The target was a DRBM domain-containing protein from Pentapetalae, possibly a single domain of it.

Target sequence: MFKSNLQNFCQSKSWLLPKYSTTKEGYDHCPLFKASVIVNGATYNTPYFSKSSKDAQNLVAELALEHLTEWRMFG

Starting nanobody, numbered sequentially along the chain: QVQLVEYGGGSVQAGGYLRLSCVASGSISSLYGTGWYRQAPGKERELVASIMRSGLTAYADSVKGRFTISRDNAKNTVYLQMNSLKPEDTAVYYCAAGESRGSKTLYWGQGTQVTVSS

Predicted starting complex, target first:
């Protein structure tokens, strides 16, 4: 859901589509994940680990969209 | 109202490091977000890094992997650790804060000069 919302937001701005990456940490049988997403020349990073790559990407999409829609450079 | 004061600017040679600090007049944990922007002569002010109340961090692609933003709520301070500095990083660096979600107004510090010589 949030990945689709972020994609739609980028399309509404005529920006390139979001590009995700995931970092796996821990052992292969007990992995933890962080994700990043590149949007319009900036990279957004999850604040904490998720138990799956999918959850990490959904989290970073949610938080990046919040940043892009709620954080303003000027009033 | 929020007042922000930057510290830690200066001159270093390329490949060097600096750590900027931004001290806020109120509780930083109550702010929706904080960040660092920079402006070089003849260029627009640009986002360098931000850290939101959620813990989300954002970095401009030009500084990713070299700069790290962090905060210390007990000291009401936001930090920017700048490693592997390049002459292109030369600018006035500004601390910024957003007071609440949906706020159209950012509060700005006075700025601190960072100069990186080759």
């Amino acid at each position: 859901m949030f990945k689709s919302n972020l994609q739609n937001f980028c399309q509404s701005k005529s920006w390139l589509l979001p590009k995700y990456s995931t970092t796996k940490e821990g052992y292969d049988h007990c992995p933890l994940f962080k994700a990043s997403v590149i949007v319009n020349g900036a990279t957004y990073n999850t604040p904490y680990f998720s138990k799956s790559s999918k959850d990490a990407q959904n989290l970073v999409a949610e938080l990046a969209l919040e940043h892009l829609t709620e954080w303003r450079m000027f009033g | 109202q929020v007042q922000l004061v930057e510290y830690g600017g200066g001159s270093v040679q390329a490949g060097g490091y600096l750590r900027l600090s931004c001290v806020a007049s109120g509780s930083i944990s109550s702010l929706y977000g904080t960040g660092w922007y920079r402006q070089a002569p003849g260029k627009e002010r640009e986002l360098v890094a931000s850290i939101m109340r959620s813990g989300l961090t954002a970095y401009a692609d030009s500084v990713k992997g070299r700069f790290t933003i962090s905060r210390d709520n007990a000291k009401n301070t936001v930090y920017l650790q700048m490693n592997s500095l390049k002459p292109e990083d030369t600018a006035v660096y500004y601390c910024a804060a957003g007071e609440s979600r949906g706020s159209k107004t950012l509060y700005w510090g006075q700025g601190t000069q960072v100069t990186v010589s080759s």

All structures and changes in binding described here were computed, not determined by experiment.

The first candidate carried two mutations in the binder's CDR3, alanine in place of Gly98 and tyrosine in place of Arg101. The model indicated impaired binding relative to the starting design, which was kept. Alanine packed against target Trp71, which glycine had only grazed. Tyrosine still lay against Glu66 and Glu70 of the target helix but could not reproduce the arginine's salt bridge to Glu66. Losing a positive charge beside two carboxylates was a plausible cause, although the mutations were not tested separately.

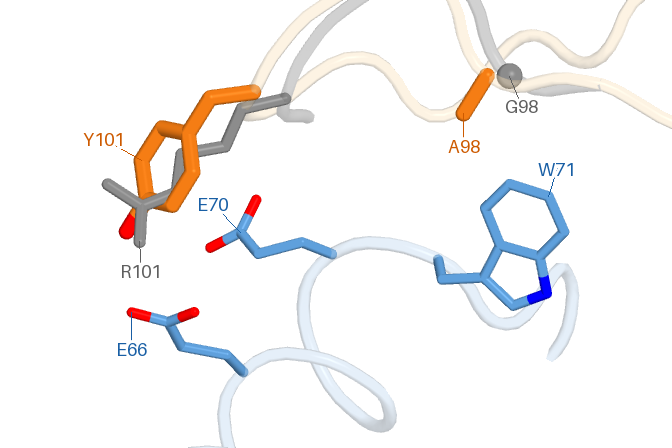
Alanine in place of Gly98 and tyrosine in place of Arg101 near target Glu66, Glu70 and Trp71, with old side chains gray, new ones orange and target residues blue. Dashes in these pictures mark polar contacts in a single prediction; some don't hold up in repeat predictions, and the text doesn't count them.

Methionine in place of Ala58, in CDR2, was predicted to make the binder more potent. Alanine had packed only against Tyr44 on a target strand, whereas the longer methionine also reached Ala42. This added nonpolar contact apparently outweighed the loss of two hydrogen bonds, from binder Tyr37 to target Trp71 and from binder Asp61 to target Thr43. The candidate became the best design so far.

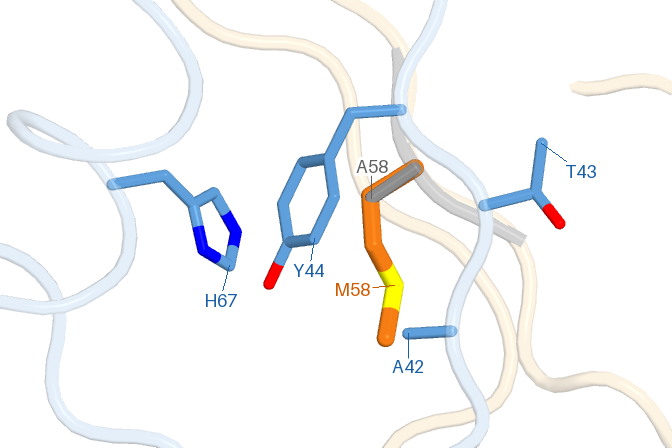
Methionine in place of Ala58, with target Ala42, Thr43, Tyr44 and His67.

In the modelled complex, a candidate with tryptophan in place of Tyr32 (CDR1) and aspartate in place of Ser54 (CDR2) bound less favorably than the best design so far. Tryptophan kept the packing against target Glu70 and Trp71 but gave up the tyrosine's hydrogen bond and packing with Glu66. Aspartate pressed more closely on target Leu63 than serine had, but brought a negative charge near Glu66. Either change could have been costly, and the pair was dropped despite binder Tyr37 regaining its hydrogen bond to target Trp71.

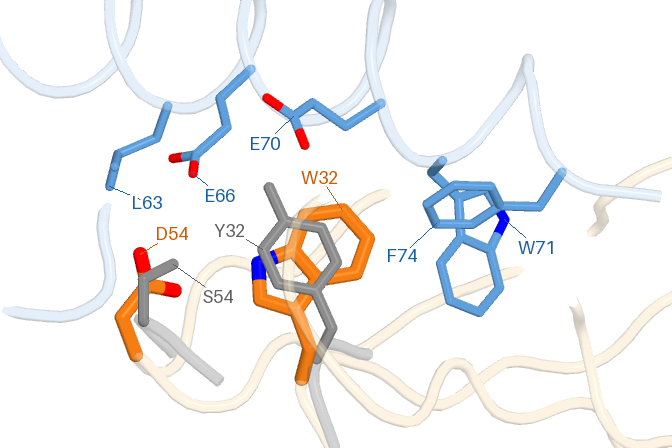
Tryptophan in place of Tyr32 and aspartate in place of Ser54, with target Leu63, Glu66, Glu70, Trp71 and Phe74.

For arginine in place of both Gly98 and Ser100, in CDR3, the model indicated improved binding. Where glycine had scarcely reached the target, Arg98 packed against Trp71 and hydrogen-bonded to the backbone of Glu70. Position 100 made no stable contact before or after. The contacts pointed to Arg98, but extra positive charge at position 100 might also have suited this acidic region. Both mutations were carried forward.

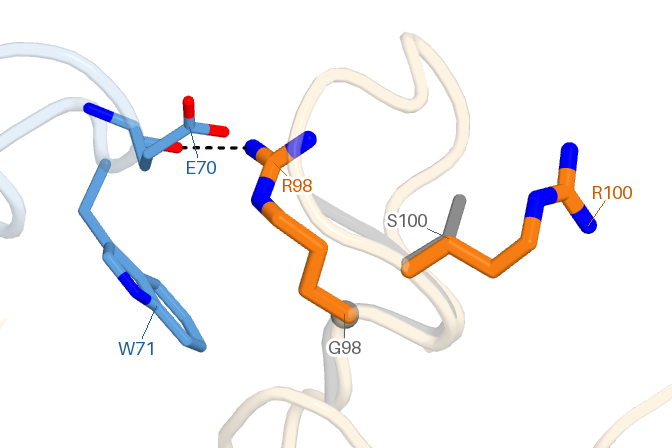
Arginine in place of Gly98 and Ser100, with target Glu70 and Trp71.

Phenylalanine in place of Arg101 rendered the binder far less potent in the prediction and was discarded. Arginine had packed against target Glu66 and Glu70, here forming a salt bridge with Glu70, whereas phenylalanine held no lasting contact. Binder Tyr32 also lost its packing on Glu70, although binder Tyr37 picked up target Phe74. Together with the earlier tyrosine variant, this suggested that an uncharged ring was a poor substitute for a cation here.

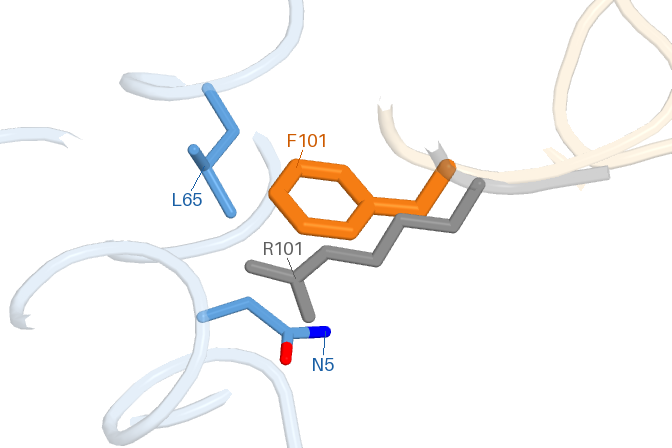
Phenylalanine in place of Arg101, with the earlier binder superimposed on the new pose and target Asn5 and Leu65 drawn.

A candidate with serine in place of Met58 and asparagine in place of Arg98 bound far less favorably in simulations and was not kept. It could not be placed reliably on the target, so its contacts were unknown. Both replacements were short and polar, and probably could not supply the packing of methionine on target Ala42 and Tyr44 or of arginine on Trp71.

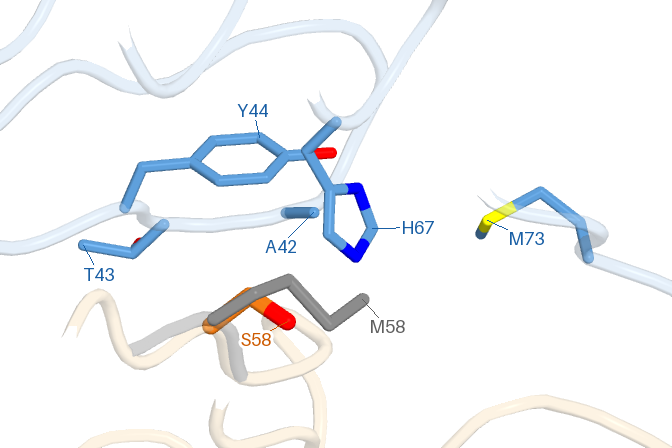
Serine in place of Met58, with target Ala42, Thr43, Tyr44, His67 and Met73.

The model's result for glutamine in place of Ser50 (CDR2) together with lysine in place of Arg98 was severely impaired binding, and neither was retained. No dependable binding geometry emerged. Serine had hydrogen-bonded to target His67, at a spacing that may not have suited the longer glutamine. Lysine preserved the charge but lacked the flat guanidinium group that can offer several hydrogen bonds and lie against a ring such as target Trp71. The two effects could not be separated.

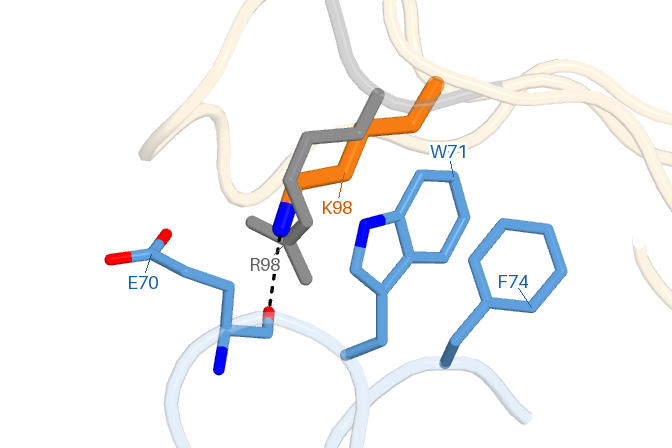
Lysine in place of Arg98, with target Glu70, Trp71 and Phe74.

Tryptophan in place of Arg98, on its own, was predicted to make the binder less potent. The indole packed against target Glu70 and Trp71, but the hydrogen bond to the Glu70 backbone disappeared. Bulk alone therefore seemed unable to replace the charge and hydrogen bonding of arginine, which was retained.

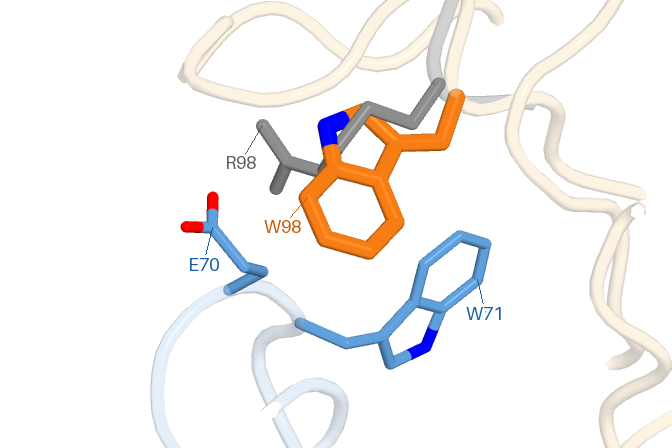
Tryptophan in place of Arg98, with target Glu70 and Trp71.

With valine in place of both Thr34 and Gly35, in CDR1, the modelled binder bound more favorably and became the best design so far. Both original residues had only brushed target Trp71. Val35 now packed against its ring, while Val34 made no persistent contact, and binder Arg98 gained a salt bridge to target Glu70. Closer nonpolar packing around Trp71 was a reasonable explanation, though an indirect contribution from Val34 could not be excluded.

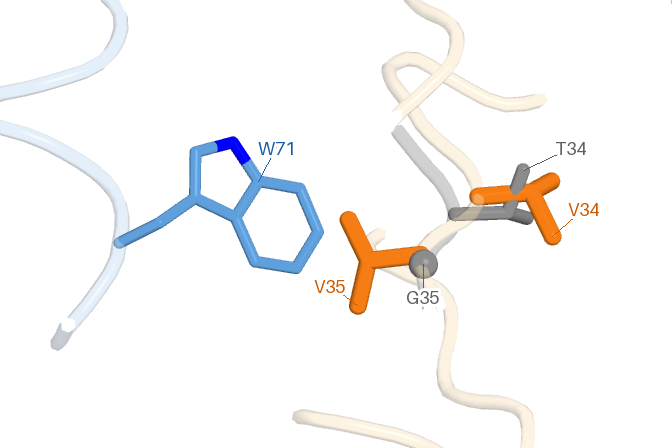
Valine in place of Thr34 and Gly35, with target Trp71.

The model indicated greatly impaired binding for tyrosine in place of Leu56, in CDR2, and the leucine was kept. It had packed against target Tyr44, Leu63 and His67, bridging the strand and the helix. The variant had no trustworthy pose, but a larger, rigid ring bearing a hydroxyl may have been too much for that space.

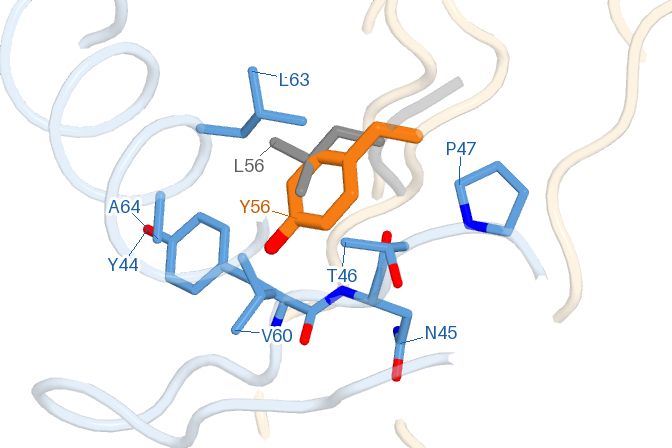
Tyrosine in place of Leu56, superimposed on the earlier design's pose, with target Tyr44, Asn45, Thr46, Pro47, Val60, Leu63 and Ala64.

Histidine in place of Ser50, combined with leucine in place of Met52, left the binder far less potent by prediction, and both were rejected. Serine had packed and hydrogen-bonded with target His67, and methionine had lain against His67 and Trp71. The new arrangement was too uncertain to interpret. As with glutamine, a larger residue at position 50 may have crowded His67, or branched leucine may have fitted less well than flexible methionine.

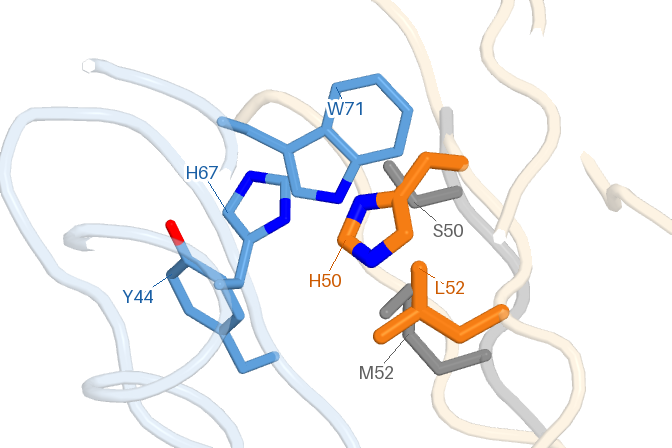
Histidine in place of Ser50 and leucine in place of Met52, with target Tyr44, His67 and Trp71.

In simulations, the candidate with tryptophan in place of Tyr59, in CDR2, bound about as favorably as the best design so far, which stayed unchanged. The backbone hydrogen bond to target Thr43 persisted, and the indole added packing on Thr43 and Asn45. That gain may have been offset as binder Lys64 lost its contacts with Thr43 and binder Arg101 its salt bridge to target Glu70.

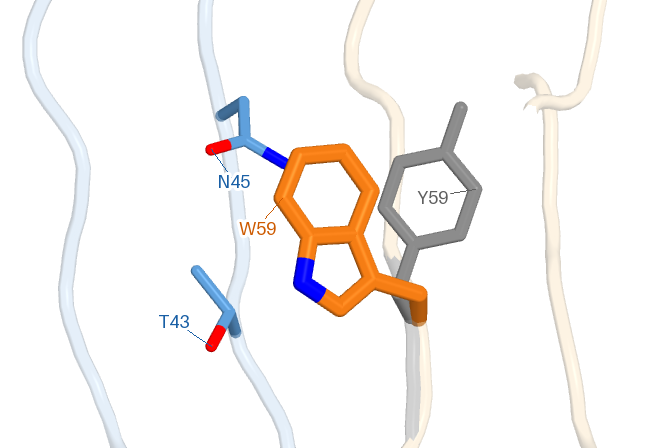
Tryptophan in place of Tyr59, with target Thr43 and Asn45.

For arginine in place of Tyr32, the model indicated essentially unaltered binding, and the mutation was not adopted. Tyrosine had hydrogen-bonded to target Glu66 and packed on Glu66 and Glu70, while arginine formed a salt bridge to Glu70 instead. Meanwhile, binder Arg98 lost its bridge to Glu70, and binder Arg101 lost its bridge and packing with Glu66. The added arginine seemed to compete for carboxylates that were already paired.

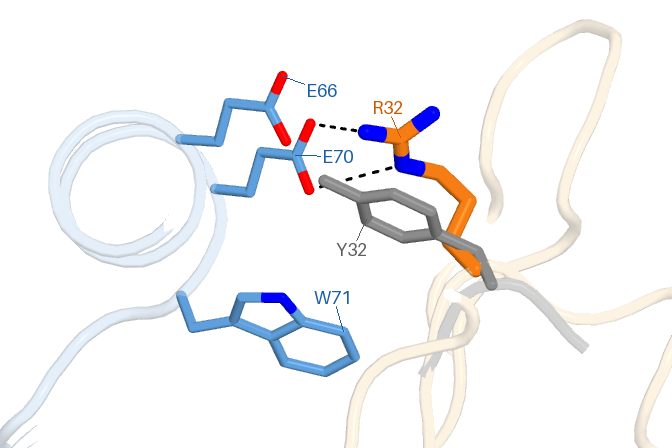
Arginine in place of Tyr32, with target Glu66, Glu70 and Trp71.

Aspartate in place of Tyr59 was predicted to make the binder neither more nor less potent, so the tyrosine stayed. The backbone hydrogen bond to target Thr43 again survived, and binder framework Arg45 gained contacts with target Gly75. Tolerance of both tryptophan and aspartate suggested that position 59 contributed mainly through its backbone.

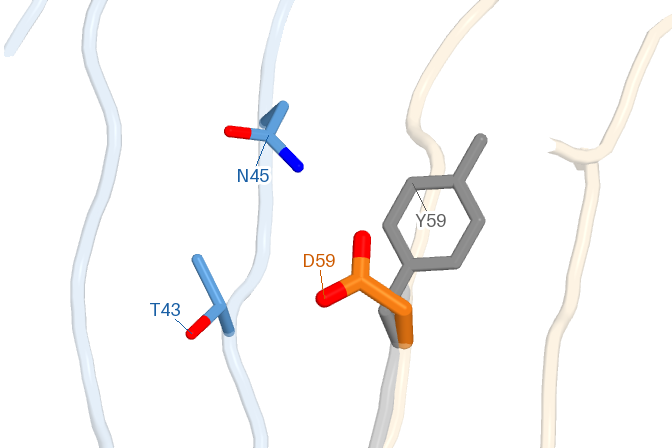
Aspartate in place of Tyr59, with target Thr43 and Asn45.

The modelled candidate with histidine in place of Met52 bound less favorably and was set aside. Histidine packed against target His67 and Trp71, as methionine had, and even added a hydrogen bond to Trp71. The contacts thus did not explain the decline, although burying a polar ring can cost more than one hydrogen bond returns.

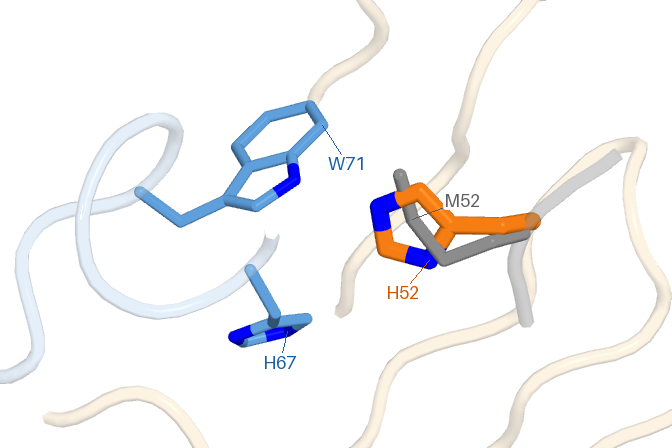
Histidine in place of Met52, with target His67 and Trp71.

The prediction for proline in place of Ser54 together with tyrosine in place of Arg98 was sharply impaired binding, and neither was kept. No credible pose was obtained. Serine had packed on target Leu63, and proline may have distorted the CDR2 turn. Tyrosine removed the arginine that had packed on target Trp71 and engaged Glu70 through both a salt bridge and a backbone hydrogen bond. Either could have been responsible.

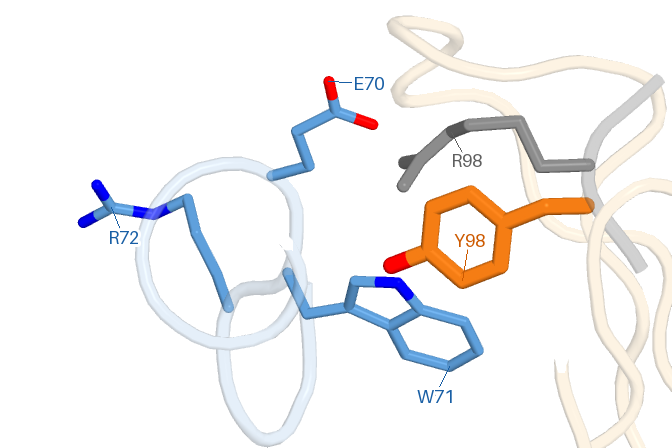
Tyrosine in place of Arg98, with target Glu70, Trp71 and Arg72.

Tryptophan in place of Leu106, in CDR3, rendered the binder less potent in the model and was dropped. Both residues packed against target Trp71, so the larger ring gained no new partner, and the contacts offered no clear reason for the loss.

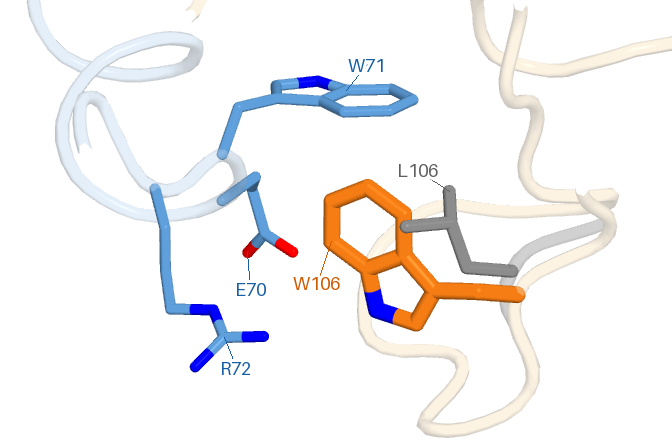
Tryptophan in place of Leu106, with target Glu70, Trp71 and Arg72.

The best design overall combined valine in place of Thr34 and Gly35, methionine in place of Ala58, and arginine in place of Gly98 and Ser100. It was predicted to bind far better than the starting nanobody, with a confidently modelled interface.

Final sequence: QVQLVEYGGGSVQAGGYLRLSCVASGSISSLYGVVWYRQAPGKERELVASIMRSGLTMYADSVKGRFTISRDNAKNTVYLQMNSLKPEDTAVYYCAARERRGSKTLYWGQGTQVTVSS

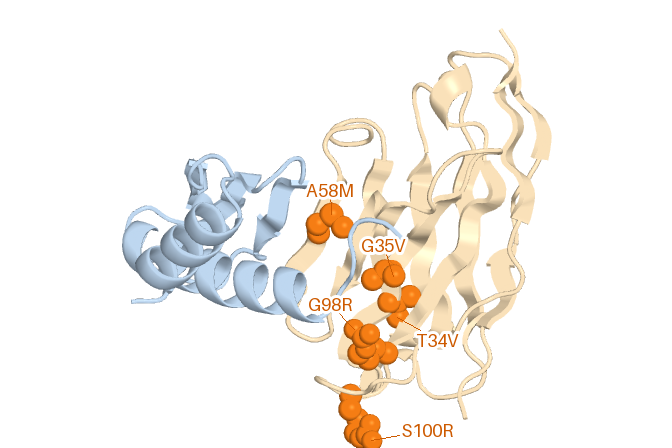
The whole final complex, with the target pale blue, the binder pale orange and side chains differing from the start shown as orange spheres.

The predictions favored a binder that engaged three neighboring parts of the target. At the acidic Glu66 and Glu70, they favored arginine at binder positions 98 and 101, supported by Tyr32; a further arginine at position 32 added nothing. Around target Tyr44, Leu63, His67 and Trp71, they favored moderately sized nonpolar side chains, namely binder Val35, Met52, Leu56, Met58 and Leu106, with the small Ser50 hydrogen-bonding to His67. Along target Gly41 to Asn45, binder Thr57, Tyr59 and Asp61 paired through their backbones, and the side chain at position 59 mattered little.

The predictions argued against aromatic rings at binder positions 52, 56, 98, 101 and 106. Less certainly, because these were tested only alongside other mutations, they also disfavored larger residues at position 50, aspartate or proline at position 54, and serine at position 58.